Minibinder variants against a glycosyltransferase 61 protein

The target is a glycosyltransferase 61 catalytic domain-containing protein from asterids.

Target sequence: MSDFRQFIRKAYKLQHKTVFDTTNPPVLLLISRQRTRKFLNQAEMVKMMKELGFRVIIASSDKIMSNINEKFSHVTNSCSVMVGAHGAGLANELFLPDGAVMIQVRPLGFQYGVDAFYSEPGPGMGLRYLEYFIEPVESSLADIYGLNHPVVADTASVAAKGGYAAAREMYLNKQDLRLNLNRFRGTLVEALGFIGHHKDVANT

Starting binder, the first template: LLHFAREEREQKDALMAALRELAREEIEKAGGGALSEEEKARAFRSLDEFEAYLARAIDRLERKLEREERERRQ

Modelled complex:
Amino acid sequence: MSDFRQFIRKAYKLQHKTVFDTTNPPVLLLISRQRTRKFLNQAEMVKMMKELGFRVIIASSDKIMSNINEKFSHVTNSCSVMVGAHGAGLANELFLPDGAVMIQVRPLGFQYGVDAFYSEPGPGMGLRYLEYFIEPVESSLADIYGLNHPVVADTASVAAKGGYAAAREMYLNKQDLRLNLNRFRGTLVEALGFIGHHKDVANT
Amino acid sequence: LLHFAREEREQKDALMAALRELAREEIEKAGGGALSEEEKARAFRSLDEFEAYLARAIDRLERKLEREERERRQ
């Protein structure tokens, strides 16, 4: 992927080869999903990101797929951290500068698809990969079914009973997320460490 | 599990088609001046390698899930 990413940077005239070429403060790109796997506390997440010293850009996942174009690639290339729940919008990581951090928020239950695409670095991506594994209480499914229901407490049982299609429907299409801000803050602080930002931000 | 491999491979195929189309469009638009033939060839080889990587990742996960499903049914 290194050669393809270099090709795209030249073709689109992207300004930043590495995360160290980006400006201060560090820019975080938040991929906002509009229909499924939404961040129900997105405003509180953004407030915390700003308190940590990020400038935050919010991008709609629906618009990103219709706008894989030169204009949005410049926005992504100015970012040092990308955050999103598992989904096709994360393919925009291709435009991130080298050394940038990709943070995948892993929803409850559907490990198969998440493990295949955005949980590990591909060859020559030049990115740092972080994962945030939600706790069951951070899933809207816990609000709907309760913590003790098999959908929440034994997510493998959904596929065992109804197959892959039932698991995909439940966990990709019927789940939204409300992150624990204290836990998620730790992941953001780790990302700041990777991009070389201030200790006093990391200690807040 | 019956549809896992088909759906994940379809997502991979859609991603790889989009990346190749993007590359072809930029080569056509540029008219060749900004990018050497060697740079274009390396970019497409890089996409081929990435596609092979994704295909192996999907195959590994499929085998893992098939084993886990069989073990749970016993």
């Amino acid at each position: 992927m290194s050669d393809f990413r270099q090709f795209i940077r030249k073709a689109y005239k992207l300004q930043h080869k590495t995360v160290f070429d980006t400006t201060n403060p560090p820019v975080l790109l938040l991929i906002s999903r509009q229909r499924t796997r939404k961040f129900l506390n997105q405003a509180e997440m953004v407030k915390m990101m700003k308190e940590l010293g990020f400038r935050v850009i919010i991008a709609s996942s629906d618009k990103i797929m219709s706008n894989i174009n030169e204009k949005f690639s410049h926005v992504t290339n100015s970012c040092s951290v990308m955050v999103g729940a598992h989904g096709a919008g994360l393919a925009n990581e291709l435009f991130l500068p080298d050394g940038a951090v990709m943070i995948q928020v892993r929803p409850l239950g559907f490990q198969y698809g998440v493990d295949a695409f955005y949980s590990e670095p591909g060859p020559g991506m030049g990115l740092r990969y972080l994962e945030y594994f939600i706790e069951p209480v951070e899933s809207s499914l816990a609000d709907i079914y309760g913590l003790n229901h098999p959908v929440v407490a034994d997510t493998a049982s959904v596929a065992a009973k109804g197959g892959y299609a039932a698991a995909r429907e439940m966990y990709l299409n019927k789940q939204d997320l409300r992150l624990n801000l204290n836990r998620f803050r730790g992941t953001l602080v780790e990302a700041l460490g990777f991009i070389g930002h201030h200790k006093d931000v990391a200690n807040t | 599990l019956l549809h896992f491999a088909r759906e994940e491979r379809e997502q991979k195929d859609a991603l790889m088609a989009a990346l190749r189309e993007l590359a072809r469009e930029e080569i056509e638009k540029a008219g060749g001046g900004a990018l050497s033939e060697e740079e274009k060839a390396r970019a497409f080889r890089s996409l081929d390698e990435f596609e092979a990587y994704l295909a192996r990742a999907i195959d590994r996960l499929e085998r893992k899930l098939e084993r886990e499903e069989r073990e749970r049914r016993q």

Every structure and ranking here comes from prediction, not measurement.

Ile58→Gln, in the binder's second helix, ranks worse than the template. Ile58 has no consistent contact with the target, and the mutant cannot be placed reliably, so contacts do not explain the drop. A polar amide may disturb the binder's own hydrophobic packing.

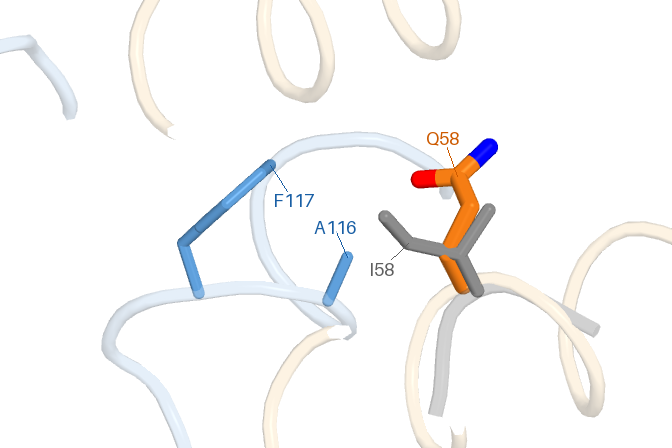
Ile58→Gln laid onto the template's pose near target Ala116 and Phe117, with the old side chain gray, the new one orange and target residues blue. Each close-up shows one of several predicted models, with close polar atoms joined by dashes; a bond that most other predictions lack is treated as absent in the text.

Arg42→Pro, also in the second helix, ranks far worse. Arg42 lies against target Asp3 and forms a salt bridge with it, whereas the mutant has no dependable binding geometry. Proline removes the positive charge and lacks the backbone NH that a helix uses for hydrogen bonding, so the damage probably extends to the helix itself.

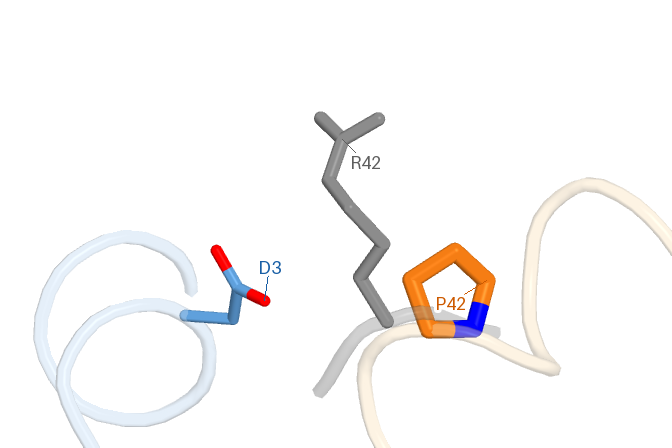
Arg42→Pro laid onto the template's pose beside target Asp3.

The second-helix mutant Glu39→Gln ranks worse. Glu39 rests against target Lys10 and pairs with its charge. Glutamine is similar in size but neutral, which suggests that the salt bridge matters in this template, although the mutant's placement is too uncertain to confirm it.

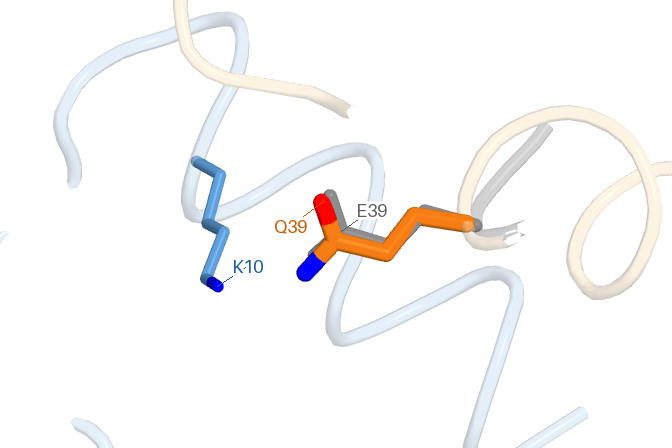
Glu39→Gln beside target Lys10.

With Leu22→Ser in the first helix, the design ranks worse. Leu22 sits among target Ile8, Tyr12 and Ile68, a largely hydrophobic patch. No trustworthy pose emerges for the mutant, and serine is presumably too small and polar to cover that surface.

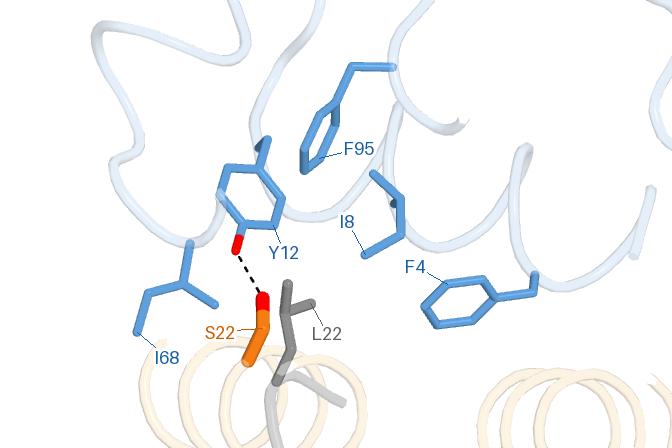
Leu22→Ser with target Phe4, Ile8, Tyr12, Ile68 and Phe95.

Glu8→Met in the first helix and Tyr53→Trp in the second together rank worse. In the template, Glu8 forms a salt bridge with target Arg168, and Tyr53 lies on target Gly122 and Pro123. Methionine cannot keep the charge pair, and tryptophan may be too bulky for that target loop. The mutant's pose is uncertain, and neither replacement can be blamed alone.

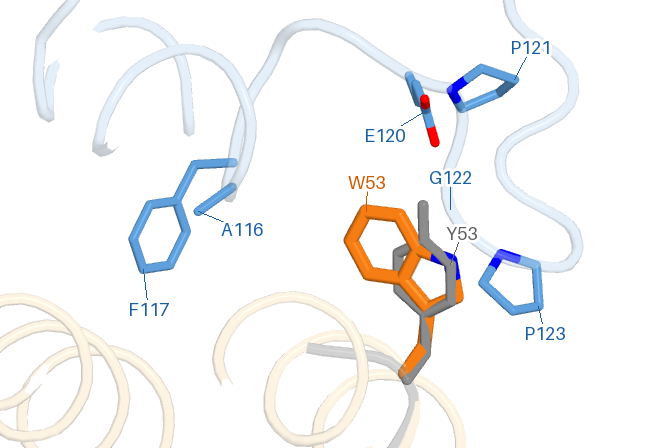
Tyr53→Trp laid onto the template's pose near target Phe117, Glu120, Gly122 and Pro123.

Combining Ala23→Met in the first helix with Lys40→Met in the second gives a mutant that ranks far worse. Ala23 touches target Phe7, while Lys40 has no regular partner on the target. A long side chain at binder position 23 could crowd the ring, and losing the lysine could affect the binder's own stability. With two replacements and no reliable pose, the cause stays open.

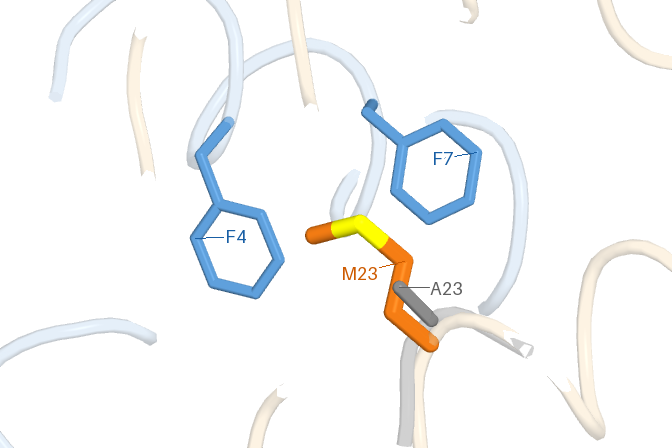
Ala23→Met laid onto the template's pose beside target Phe4 and Phe7.

Leu19→Tyr, in the first helix, ranks better. Leucine contacts only target Phe4. Tyrosine keeps that contact, reaches target Met1, Ala91 and Leu94, and hydrogen-bonds to the Ala91 backbone. The ring appears to fill a hydrophobic recess more completely, with its hydroxyl anchored at the far end. Elsewhere, binder Phe50 gains target Gly122 and binder Leu61 gains target Tyr112, while binder Leu22 loses target Ile8 and Tyr12. This mutant becomes the template.

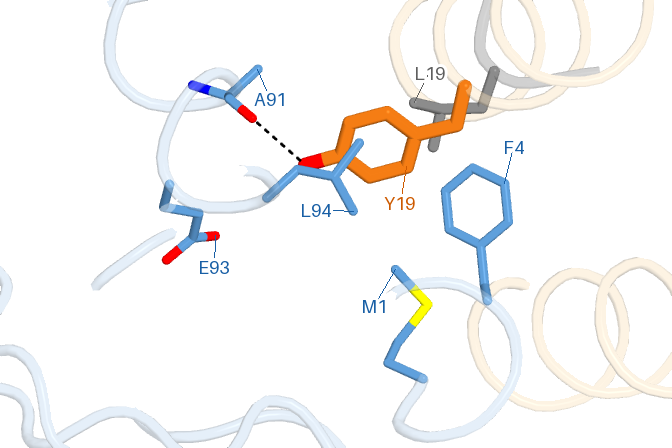
Leu19→Tyr among target Met1, Phe4, Ala91, Glu93 and Leu94.

Ala34→Leu, in the loop between the binder's helices, leaves the ranking about the same. Alanine only grazes target Lys10, and the mutant makes a backbone hydrogen bond to that residue. The larger side chain finds no packing of its own, which may be why it adds little. The template keeps Ala34.

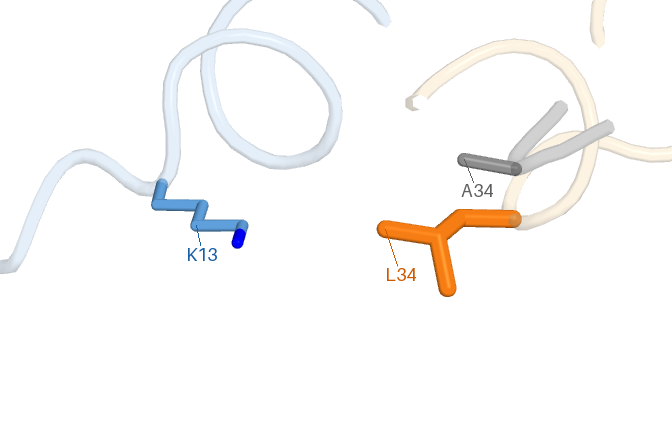
Ala34→Leu shown with target Lys13.

The first-helix replacement Leu15→Glu ranks worse. Leu15 lies against target Ala91 and Phe117. Glutamate keeps the first contact, loses the second and brings its negative charge close to target Glu93, so repulsion and lost hydrophobic cover probably both contribute. The binder also shifts, gaining contacts through its Leu1 and His3 but losing others through its Phe4, Gln11 and Ser46.

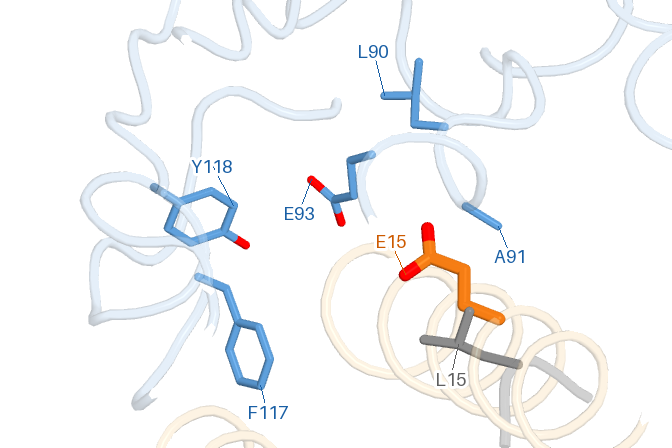
Leu15→Glu with target Leu90, Ala91, Glu93, Phe117 and Tyr118.

Leu22→Lys ranks far worse. In the current template this first-helix leucine touches target Ile68, while the mutant cannot be positioned with confidence. Burying a charge in nonpolar surroundings is costly, and together with the serine result this suggests that the position needs a hydrophobic side chain.

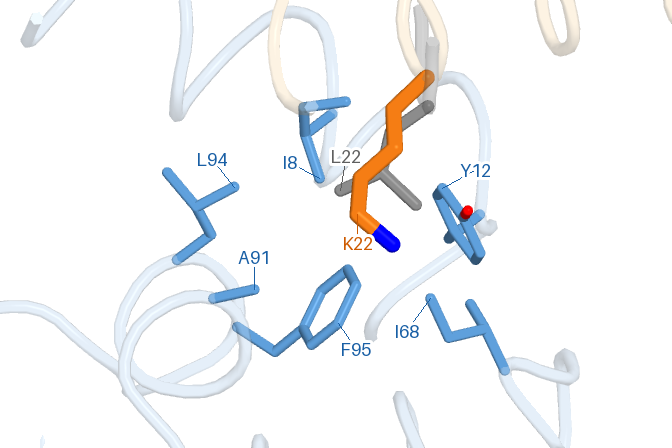
Leu22→Lys with target Ile8, Tyr12, Ile68, Leu94 and Phe95.

Glu26→Trp, late in the first helix, ranks about level with the template. Glu26 contacts target Ala11 and Tyr12. Tryptophan keeps both, adds target Phe7 and hydrogen-bonds to the Ala11 backbone. Other contacts appear too, including a salt bridge from binder Arg60 to target Glu120. The contacts do not explain why the ranking holds still, and the replacement is not carried forward.

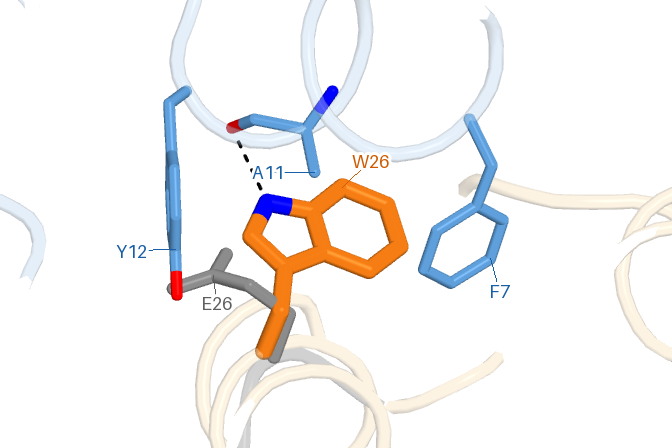
Glu26→Trp beside target Phe7, Ala11 and Tyr12.

With Ala43→Ile in the second helix, the mutant ranks better. Both side chains touch target Phe4 and Phe7, but the larger isoleucine plausibly fits more snugly against the rings. The pose also moves: binder His3 gains target Phe110, Ala159 and Ala167, binder Phe4 leaves target Tyr164, and binder Gln11 and Lys12 leave target Phe117. The benefit may therefore not be purely local. Ile43 joins Tyr19 in the template.

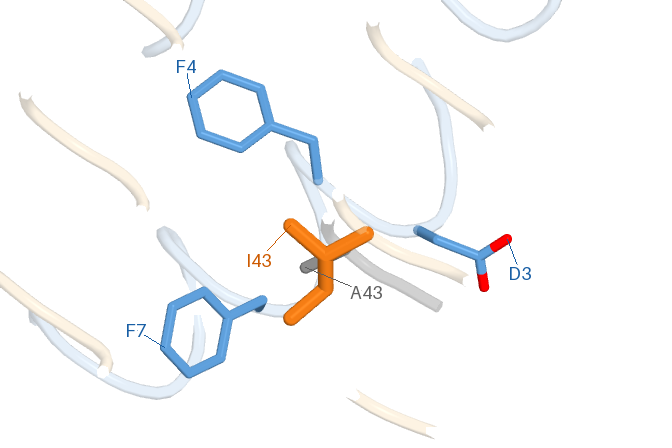
Ala43→Ile beside target Asp3, Phe4 and Phe7.

At the same position, Ile43→Phe ranks far worse. Phenylalanine keeps target Phe7 but trades target Phe4 for Asp3, a poor partner for a nonpolar ring. Binder Leu15 loses target Leu90, and binder Tyr19 loses both its packing against target Ala91 and the hydrogen bond it makes in this template to the Leu90 backbone. Across alanine, isoleucine and phenylalanine, the site seems to favor intermediate bulk.

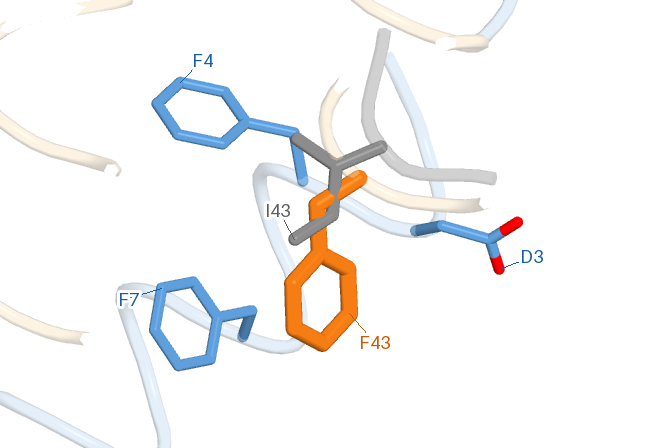
Ile43→Phe beside target Asp3, Phe4 and Phe7.

Phe4→Gln, early in the first helix, and Glu68→Leu, late in the second, rank better as a pair. Binder Phe4 lies against target Phe110 and Tyr112. Glutamine preserves those contacts and adds hydrogen bonds to the target backbone at Gly109, Gln111 and Tyr112, as suits an amide that can both donate and accept. Binder Leu68 settles against the same Tyr112, which glutamate only brushed. Binder Glu7 also exchanges its salt bridge with target Arg168 for a hydrogen bond to target His86. Either replacement or both could account for the gain, and both enter the template.

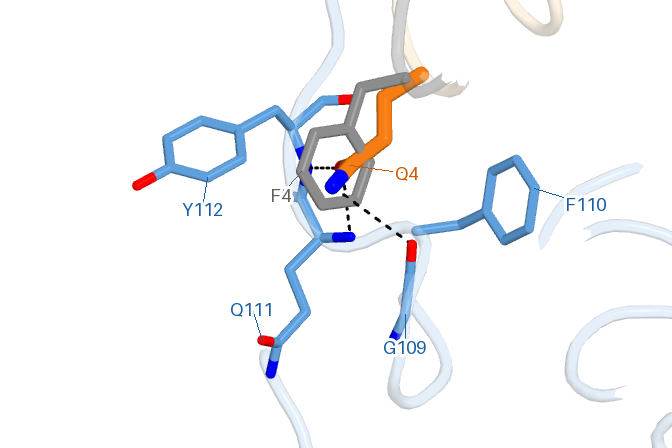
Phe4→Gln with target Gly109, Phe110, Gln111 and Tyr112.

Glu7→Thr, in the first helix, ranks worse. Glu7 hydrogen-bonds to target His86 and Tyr164 and lies against His86, Phe110 and Leu172. Threonine merely skims Tyr164 and seems too short to sustain that network. Binder His3 also loses target Gly109, Phe110 and Ala159, and new contacts elsewhere apparently do not compensate.

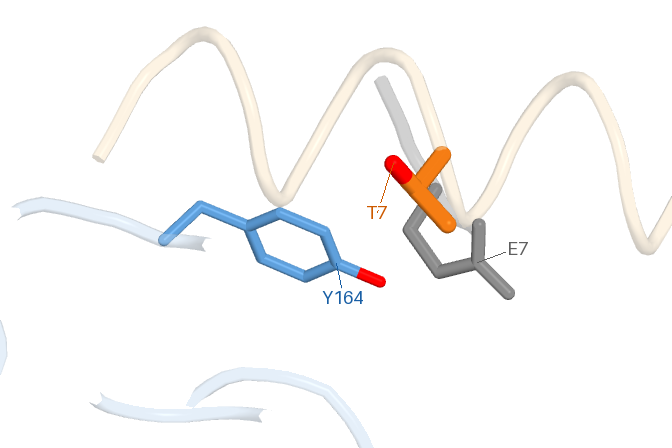
Glu7→Thr near target Tyr164, with the template laid onto the mutant's pose.

The loop replacement Leu35→Val makes no clear difference to the ranking. Either side chain rests on target Phe7, so the smaller hydrophobic residue appears sufficient. The template retains Leu35.

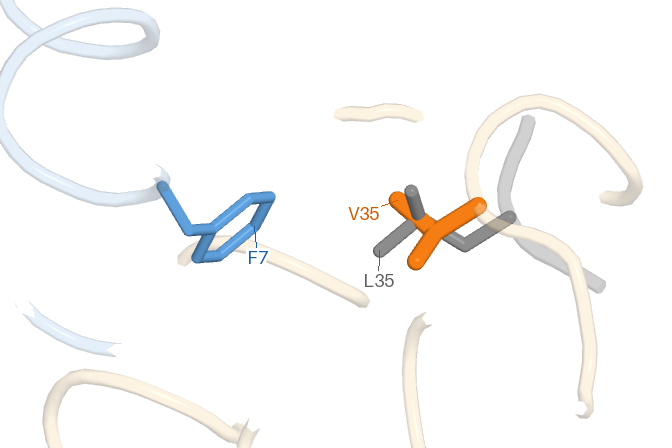
Leu35→Val beside target Phe7.

The best design overall carries Phe4→Gln, Leu19→Tyr, Ala43→Ile and Glu68→Leu. It ranks far better than the start, and its interface is predicted with confidence.

Final binder: LLHQAREEREQKDALMAAYRELAREEIEKAGGGALSEEEKARIFRSLDEFEAYLARAIDRLERKLERLERERRQ

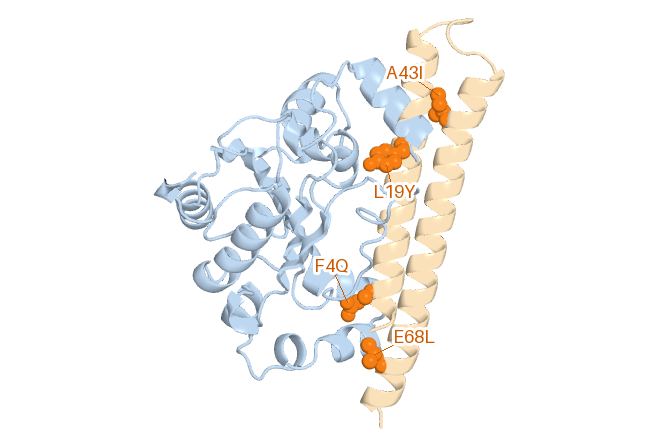
The whole final complex, with the target pale blue, the binder pale orange and the side chains that differ from the start as orange spheres.

The predictions favor a binder that covers the target's hydrophobic surface around Phe4, Phe7, Ile68, Ala91 and Phe117 with well-fitted side chains. On the binder, that means leucines at 15 and 22, a tyrosine at 19 that both packs and bonds to backbone, and a medium-sized aliphatic residue such as isoleucine at 43. Near target His86 and the Gly109 to Tyr112 loop, they favor a long hydrogen-bond acceptor, glutamate, at binder position 7, along with glutamine at 4 and leucine at 68, which are tested only together. The replacements tried at binder positions 26, 34 and 35 make little difference, even when they add contacts.

The predictions disfavor a negative charge at binder position 15, serine or lysine at 22, phenylalanine at 43, a short side chain at 7 and proline at 42 within the helix. In the starting design they also disfavor glutamine at 39 or 58, methionine at 8 paired with tryptophan at 53, and methionines at both 23 and 40.